Target, a DUF4313 domain-containing protein from Bacteroidales: METKTIIIEGREFNLIRFKNEWVFPFITTYECGLGSPIAFMLYYLVGDSLEYYTCVTVNLPECKRSAGCQFIDTNNNDSNILDWLEENKFGERTNRIGTSGFCTYPEFDFYKGEKFHEYKKMSENL

Starting design, a 65-residue minibinder: GMTREEKIIYLFEEIEKTEEKINELIEELEKPGLSKEERKRIIERIIELEREIDRLEDELVEVLQ

Backbone model:
Amino acid sequence: METKTIIIEGREFNLIRFKNEWVFPFITTYECGLGSPIAFMLYYLVGDSLEYYTCVTVNLPECKRSAGCQFIDTNNNDSNILDWLEENKFGERTNRIGTSGFCTYPEFDFYKGEKFHEYKKMSENL
Amino acid sequence: GMTREEKIIYLFEEIEKTEEKINELIEELEKPGLSKEERKRIIERIIELEREIDRLEDELVEVLQ
């Protein structure tokens, strides 16, 4: 995994590669839903700052979801986003899906990812 | 004592076990006929288990460093 560390306003950010950008995975939770629904966002480096790039997850409060898992917004993100998540050790896809309207969203198990836990703790310390 | 690798495996296993307990409680919440008091107790138990996952995660991240 290609990484670099930068300091912005006295805070250290461990960036990783997403396509041609340096990104910081910012991990928090959605307000709606049981089991602390994971929100996985990407911020990208623009000059000397981090700017919002995308939200990788989608929250489907009406869908059954396993703890430690969240649905991935494969409709609004790059077609390789699941591969990118697995390659970077953020977890593993499950064989389950969520539906909302006519869209389907694959479920991803973040709790199996070493890097998920690392970035979740880094995100909490911001 | 455990090796670093054995500790990592142990912590992932403990997180998985706690996750399974949370999933069982979520299934209980889906059952019909729960009183408001029963529902509240189940939710409180889920929150306790989420805090346990936070403690396990702290330990895991420390070992991964």

The site combines a helical region of the target with nearby loops. The helical region presents Tyr111 and His117 among charged residues: Lys112, Glu114, Glu118, Lys120, Lys121 and Glu124. One loop contributes Leu34, Gly35 and Ser36, and another runs from Lys64 to Ala67. The binder meets this surface with two helices.

All structures and changes in binding described here come from computation, and none has been observed in an experiment. Each step makes an edit to the current lead, the best design so far, and is judged against it.

## Step 1: p.Phe12Trp

With p.Phe12Trp, in the binder's first helix, predicted binding is sharply reduced. Phe12 rests against the target's Lys112, Glu114 and His117, whereas the tryptophan variant cannot be placed reliably on the target. The larger double ring may not fit the space between these side chains. The starting design remains the current lead.

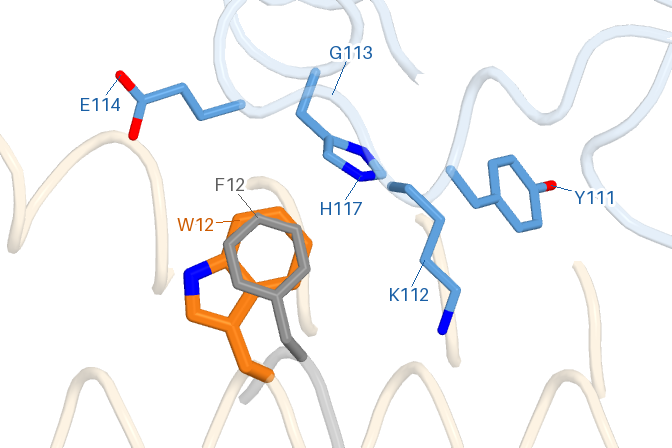
Close-up of p.Phe12Trp, with the old side chain in gray, the new one in orange and target residues, including Lys112, Glu114 and His117, in blue. Dashes in these pictures mark polar contacts in a single prediction; the discussion ignores those that don't recur across predictions.

## Step 2: p.Ile15Phe

One turn along the helix, p.Ile15Phe leaves predicted binding essentially unchanged. Isoleucine touches the target's Tyr111, while phenylalanine leans against the target's His117 instead. Trading one ring neighbor for another appears to be an even exchange, and the edit is not kept.

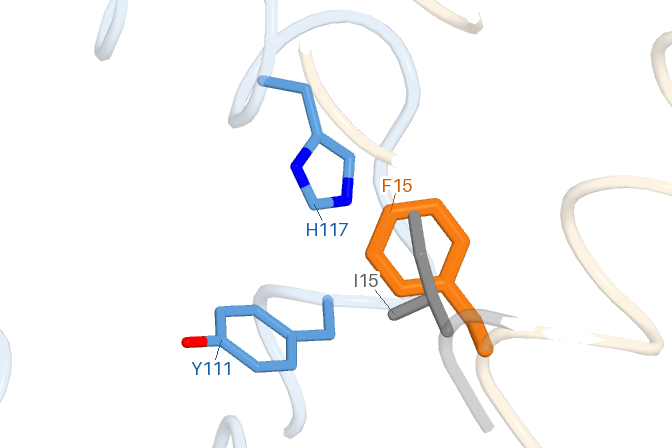
The p.Ile15Phe edit beside target Tyr111 and His117.

## Step 3: p.Asn23Asp

The p.Asn23Asp variant underperforms in silico by a wide margin. Asn23, in the first helix, lies against target Ser66 and hydrogen-bonds to the backbone of target Ala67. With aspartate, no dependable binding arrangement emerges. Aspartate is similar in size, but it is charged and lacks the amide's hydrogen-bond donor, which this loop may require. Asn23 stays.

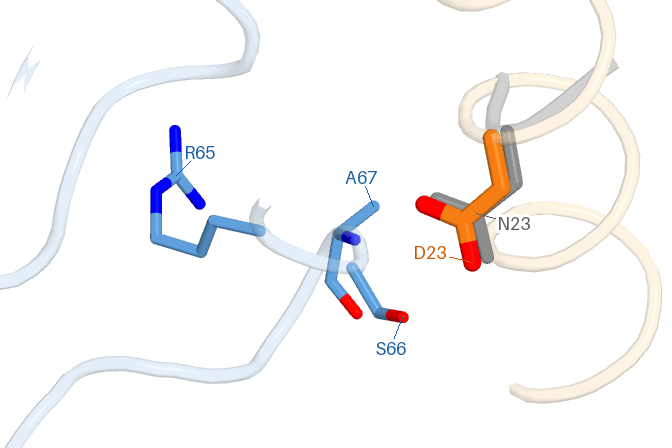
The p.Asn23Asp variant laid onto the earlier design's pose, with target Arg65, Ser66 and Ala67.

## Step 4: p.Val61Ile

Predicted binding is reduced by p.Val61Ile, near the end of the second helix. Both side chains touch the target's His117 and Glu118, but the binder's Glu57 loses its packing and salt bridge with target Lys121. The extra carbon may disturb its neighbors while gaining no new partner, so valine is retained.

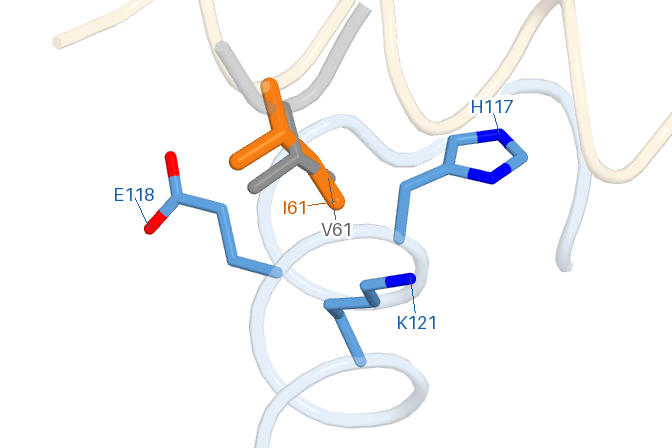
The p.Val61Ile edit with target His117, Glu118 and Lys121.

## Step 5: p.Asp54Glu

In the second helix, p.Asp54Glu performs on a par with the current lead in silico. Asp54 forms a salt bridge with target Lys120 and a backbone hydrogen bond with target Lys121. Glutamate makes salt bridges with both lysines, and elsewhere binder Glu30 pairs with target Lys64. Either acid sits near the target's negatively charged Glu124. The contacts do not explain why the added salt bridges bring no benefit, and the edit is set aside.

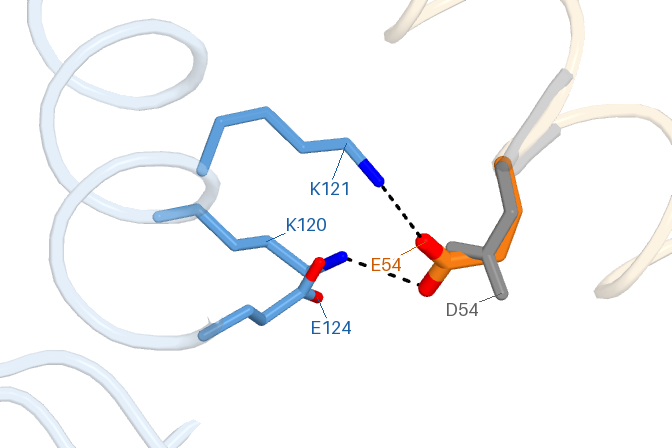
The p.Asp54Glu edit among target Lys120, Lys121 and Glu124.

## Step 6: p.Glu50Ser

The edit p.Glu50Ser greatly reduces predicted binding. From the second helix, Glu50 hydrogen-bonds to the target backbone at Gly35 and Ser36, and to the Ser36 side chain. The serine variant has no well-defined position on the target. A carboxylate is a good acceptor for backbone amides and hydroxyls, and serine is probably too short to substitute. Glu50 is kept.

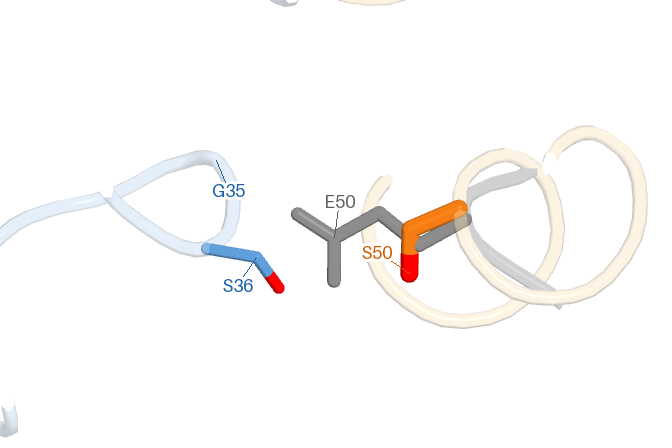
The p.Glu50Ser variant superimposed on the earlier design's pose, with target Gly35 and Ser36.

## Step 7: p.Glu57Asp

Shortening a second-helix acid with p.Glu57Asp gives a design that underperforms in silico. Glu57 hydrogen-bonds to the target's His117 and forms salt bridges with its Lys120 and Lys121, close to the like charge of its Glu124. The modelled aspartate complex is too uncertain to read. Aspartate may keep the cost of the charge while losing the reach that offsets it. The edit is dropped.

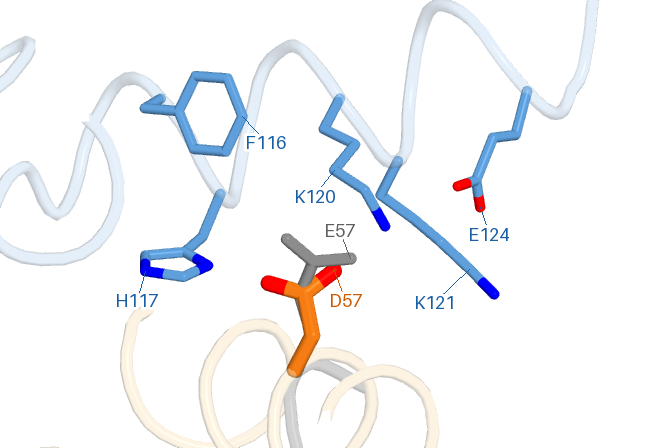
The p.Glu57Asp edit facing target His117, Lys120, Lys121 and Glu124.

## Step 8: p.Glu27Asp

With p.Glu27Asp, in the first helix, predicted binding is greatly improved. The shorter acid keeps the salt bridge to target Lys64. The binder's Ile26 and Glu30 now also lie against that lysine, with Glu30 adding a salt bridge. Farther away, binder Asp54 is no longer close to target Glu124, and binder Glu57 loses its contacts with target Lys121. Aspartate plausibly allows a snugger fit around Lys64. This variant becomes the current lead.

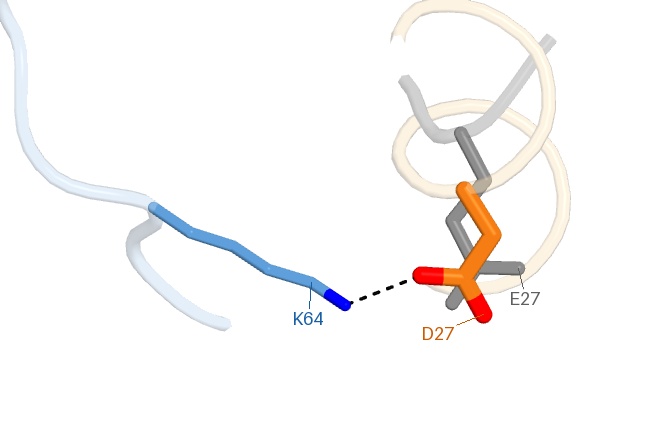
The p.Glu27Asp edit next to target Lys64.

## Step 9: p.Glu30Asn

Against the new lead, p.Glu30Asn strongly underperforms in silico. Glu30 offers target Lys64 both packing and an opposite charge, while asparagine makes no lasting contact with the target. Binder Ile26 also parts from Lys64, and binder Ile46 from target Leu34. A side chain long enough to reach the lysine seems to steady this end of the interface, so Glu30 remains.

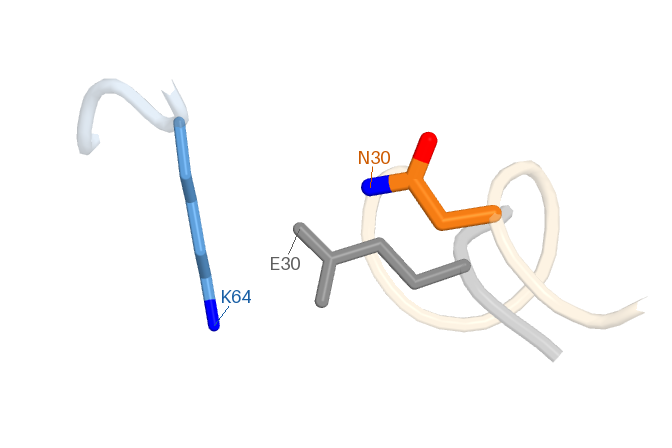
The p.Glu30Asn edit near target Lys64.

## Step 10: p.Glu57Met

Predicted binding is much reduced by p.Glu57Met. In the current lead, Glu57 still has its hydrogen bond to target His117 and its salt bridge to target Lys120. Methionine is about as long but is suited to neither interaction, and the variant finds no convincing placement. Removing the charge at the expense of polarity appears to be a poor trade, and the edit is rejected.

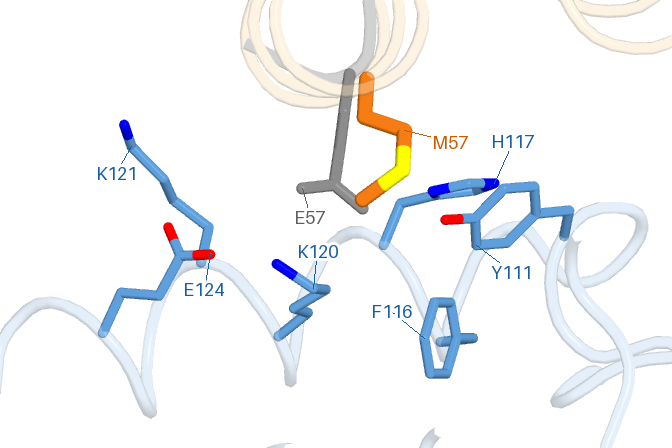
The p.Glu57Met edit with target residues including His117, Lys120 and Glu124.

## Step 11: p.Glu57Ser

At the same position, p.Glu57Ser far outperforms the current lead in silico. Serine still touches and hydrogen-bonds to target His117. It gives up the salt bridge with target Lys120 but removes a negative charge near target Glu124, although binder Asp58 now lies close to that residue. Taken with aspartate and methionine, this suggests that the position favors a small, uncharged, polar side chain. The edit is carried forward with p.Glu27Asp.

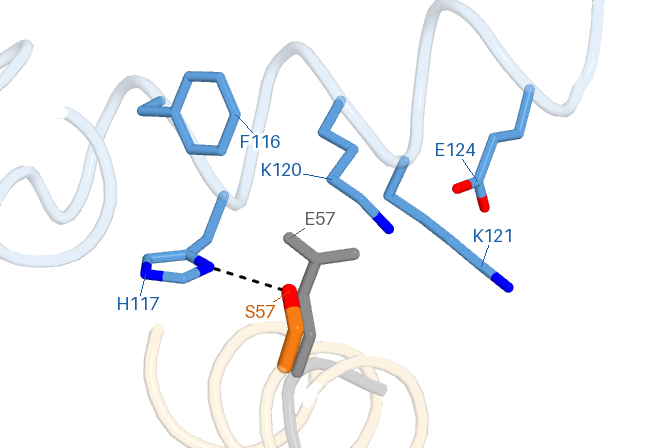
The p.Glu57Ser edit opposite target His117, Lys120, Lys121 and Glu124.

## Step 12: p.Ile26Phe

The first-helix edit p.Ile26Phe makes no appreciable difference to predicted binding. Isoleucine contacts the target's Leu34 and Lys64, while phenylalanine keeps Leu34 and exchanges Lys64 for Gly35 and Ala67. Binder Glu50 gains a hydrogen bond to target Ser36, but binder Ile46 loses touch with Leu34. The gains and losses seem to cancel, and Ile26 stays.

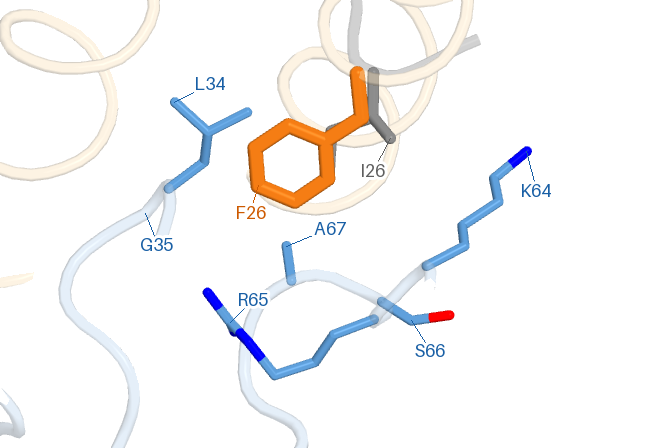
The p.Ile26Phe edit with target Leu34, Gly35 and Lys64 through Ala67.

## Step 13: p.Phe12Gln

The p.Phe12Gln variant underperforms in silico. Glutamine hydrogen-bonds to target Glu114, and binder Glu50 gains a hydrogen bond to target Ser36, but the ring's packing against the target's Lys112, Glu114 and His117 is gone. Together with the tryptophan result, this points to a preference for a nonpolar ring of moderate size. Phe12 is retained.

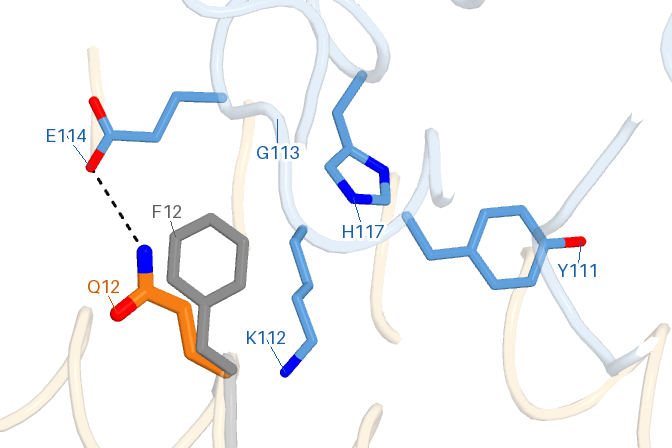
The p.Phe12Gln edit beside target Lys112, Glu114 and His117.

## Step 14: p.Glu19Ala

Predicted binding is improved by p.Glu19Ala, in the first helix. Glu19 touches the target's Ala67 and Tyr111 but brings a negative charge close to its Asp109. Alanine keeps only the Tyr111 contact, and binder Glu50 again picks up the hydrogen bond to target Ser36. Relief of charge repulsion is the likeliest explanation, since that hydrogen bond also appears in variants that bring no gain. The edit joins the current lead.

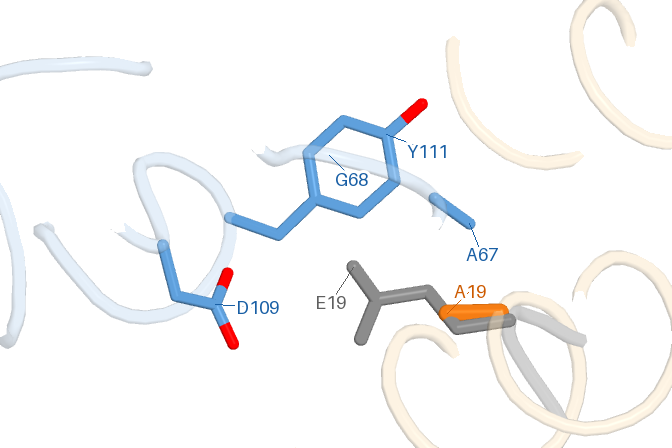
The p.Glu19Ala edit with target Ala67, Asp109 and Tyr111.

## Step 15: p.Glu30Tyr

With p.Glu30Tyr, predicted binding is about the same. Tyrosine still lies along target Lys64 and replaces the salt bridge with a hydrogen bond to that residue's backbone. Given the asparagine result, reaching the lysine appears to matter more here than carrying a charge. The current lead keeps Glu30.

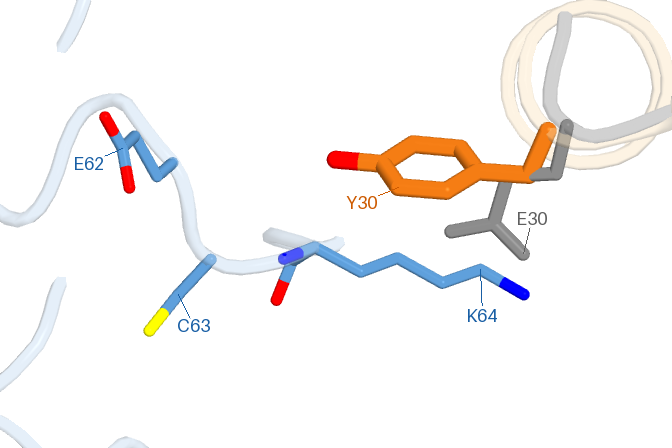
The p.Glu30Tyr edit alongside target Glu62, Cys63 and Lys64.

## Step 16: p.Ile15Trp

The design carrying p.Ile15Trp underperforms heavily in silico. Ile15 sits against target Tyr111, but with tryptophan the binder's position becomes uncertain. Since phenylalanine is tolerated, the larger indole ring probably exceeds the available room. The edit is discarded.

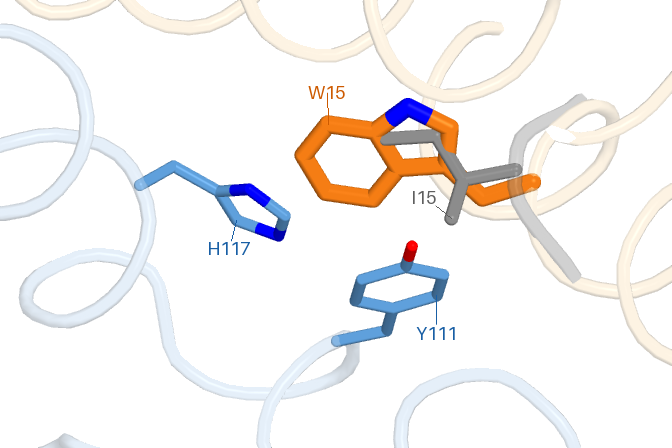
The p.Ile15Trp edit near target Tyr111 and His117.

## Step 17: p.Ser57His

For p.Ser57His, predicted binding is sharply reduced. Histidine preserves serine's contact and hydrogen bond with target His117 and also touches target Lys120. Elsewhere, however, binder Glu50 loses its hydrogen bonds to target Ser36, and binder Leu64 separates from target Glu118. The bulkier ring may shift the second helix, consistent with a preference for a small residue here. Ser57 stays.

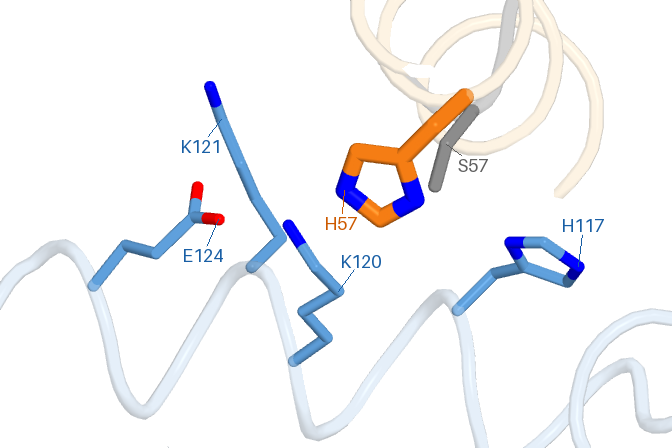
The p.Ser57His edit with target His117, Lys120, Lys121 and Glu124.

## The final design and what the target favors

The best design overall is p.Glu19Ala/p.Glu27Asp/p.Glu57Ser, which far outperforms the starting design in silico and has a confidently predicted interface.

Final sequence: GMTREEKIIYLFEEIEKTAEKINELIDELEKPGLSKEERKRIIERIIELEREIDRLSDELVEVLQ

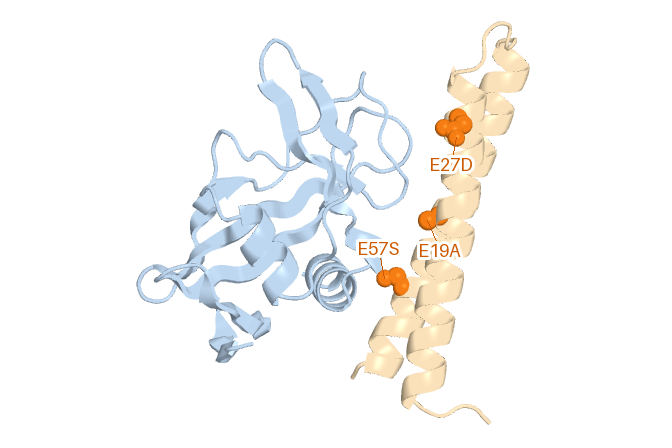
The whole final complex, with the target in pale blue, the binder in pale orange and the side chains that differ from the start as orange spheres.

Along the target's helical region, the predictions favor nonpolar side chains of moderate size. Binder Phe12, Leu60 and Val61 surround target His117, binder Ile15 and Ile53 meet target Tyr111, and binder Leu64 lies against target Glu114 and Glu118. Small, uncharged residues do best at binder positions 19 and 57, where glutamate approaches a target acid: alanine suits the first, and serine, with its hydrogen bond to His117, the second. The binder's Asp54 and Asp58 supply opposite charges for target Lys120 and Lys121.

At the loops, the predictions favor polar groups with suitable reach. The amide of binder Asn23 engages the backbone of target Ala67, and the long acid of binder Glu50 engages target Ser36. Target Lys64 is best served by a short acid at binder position 27 and a side chain that can reach it from position 30, while binder Ile26, Leu29 and Ile46 cover target Leu34.

The predictions argue against tryptophan at binder positions 12 and 15, glutamine at 12, aspartate at 23, short replacements at 30 and 50, isoleucine at 61, and bulk or negative charge at 57. An added salt bridge or hydrogen bond does not by itself improve predicted binding, so each edit is best judged by its effect on the whole interface.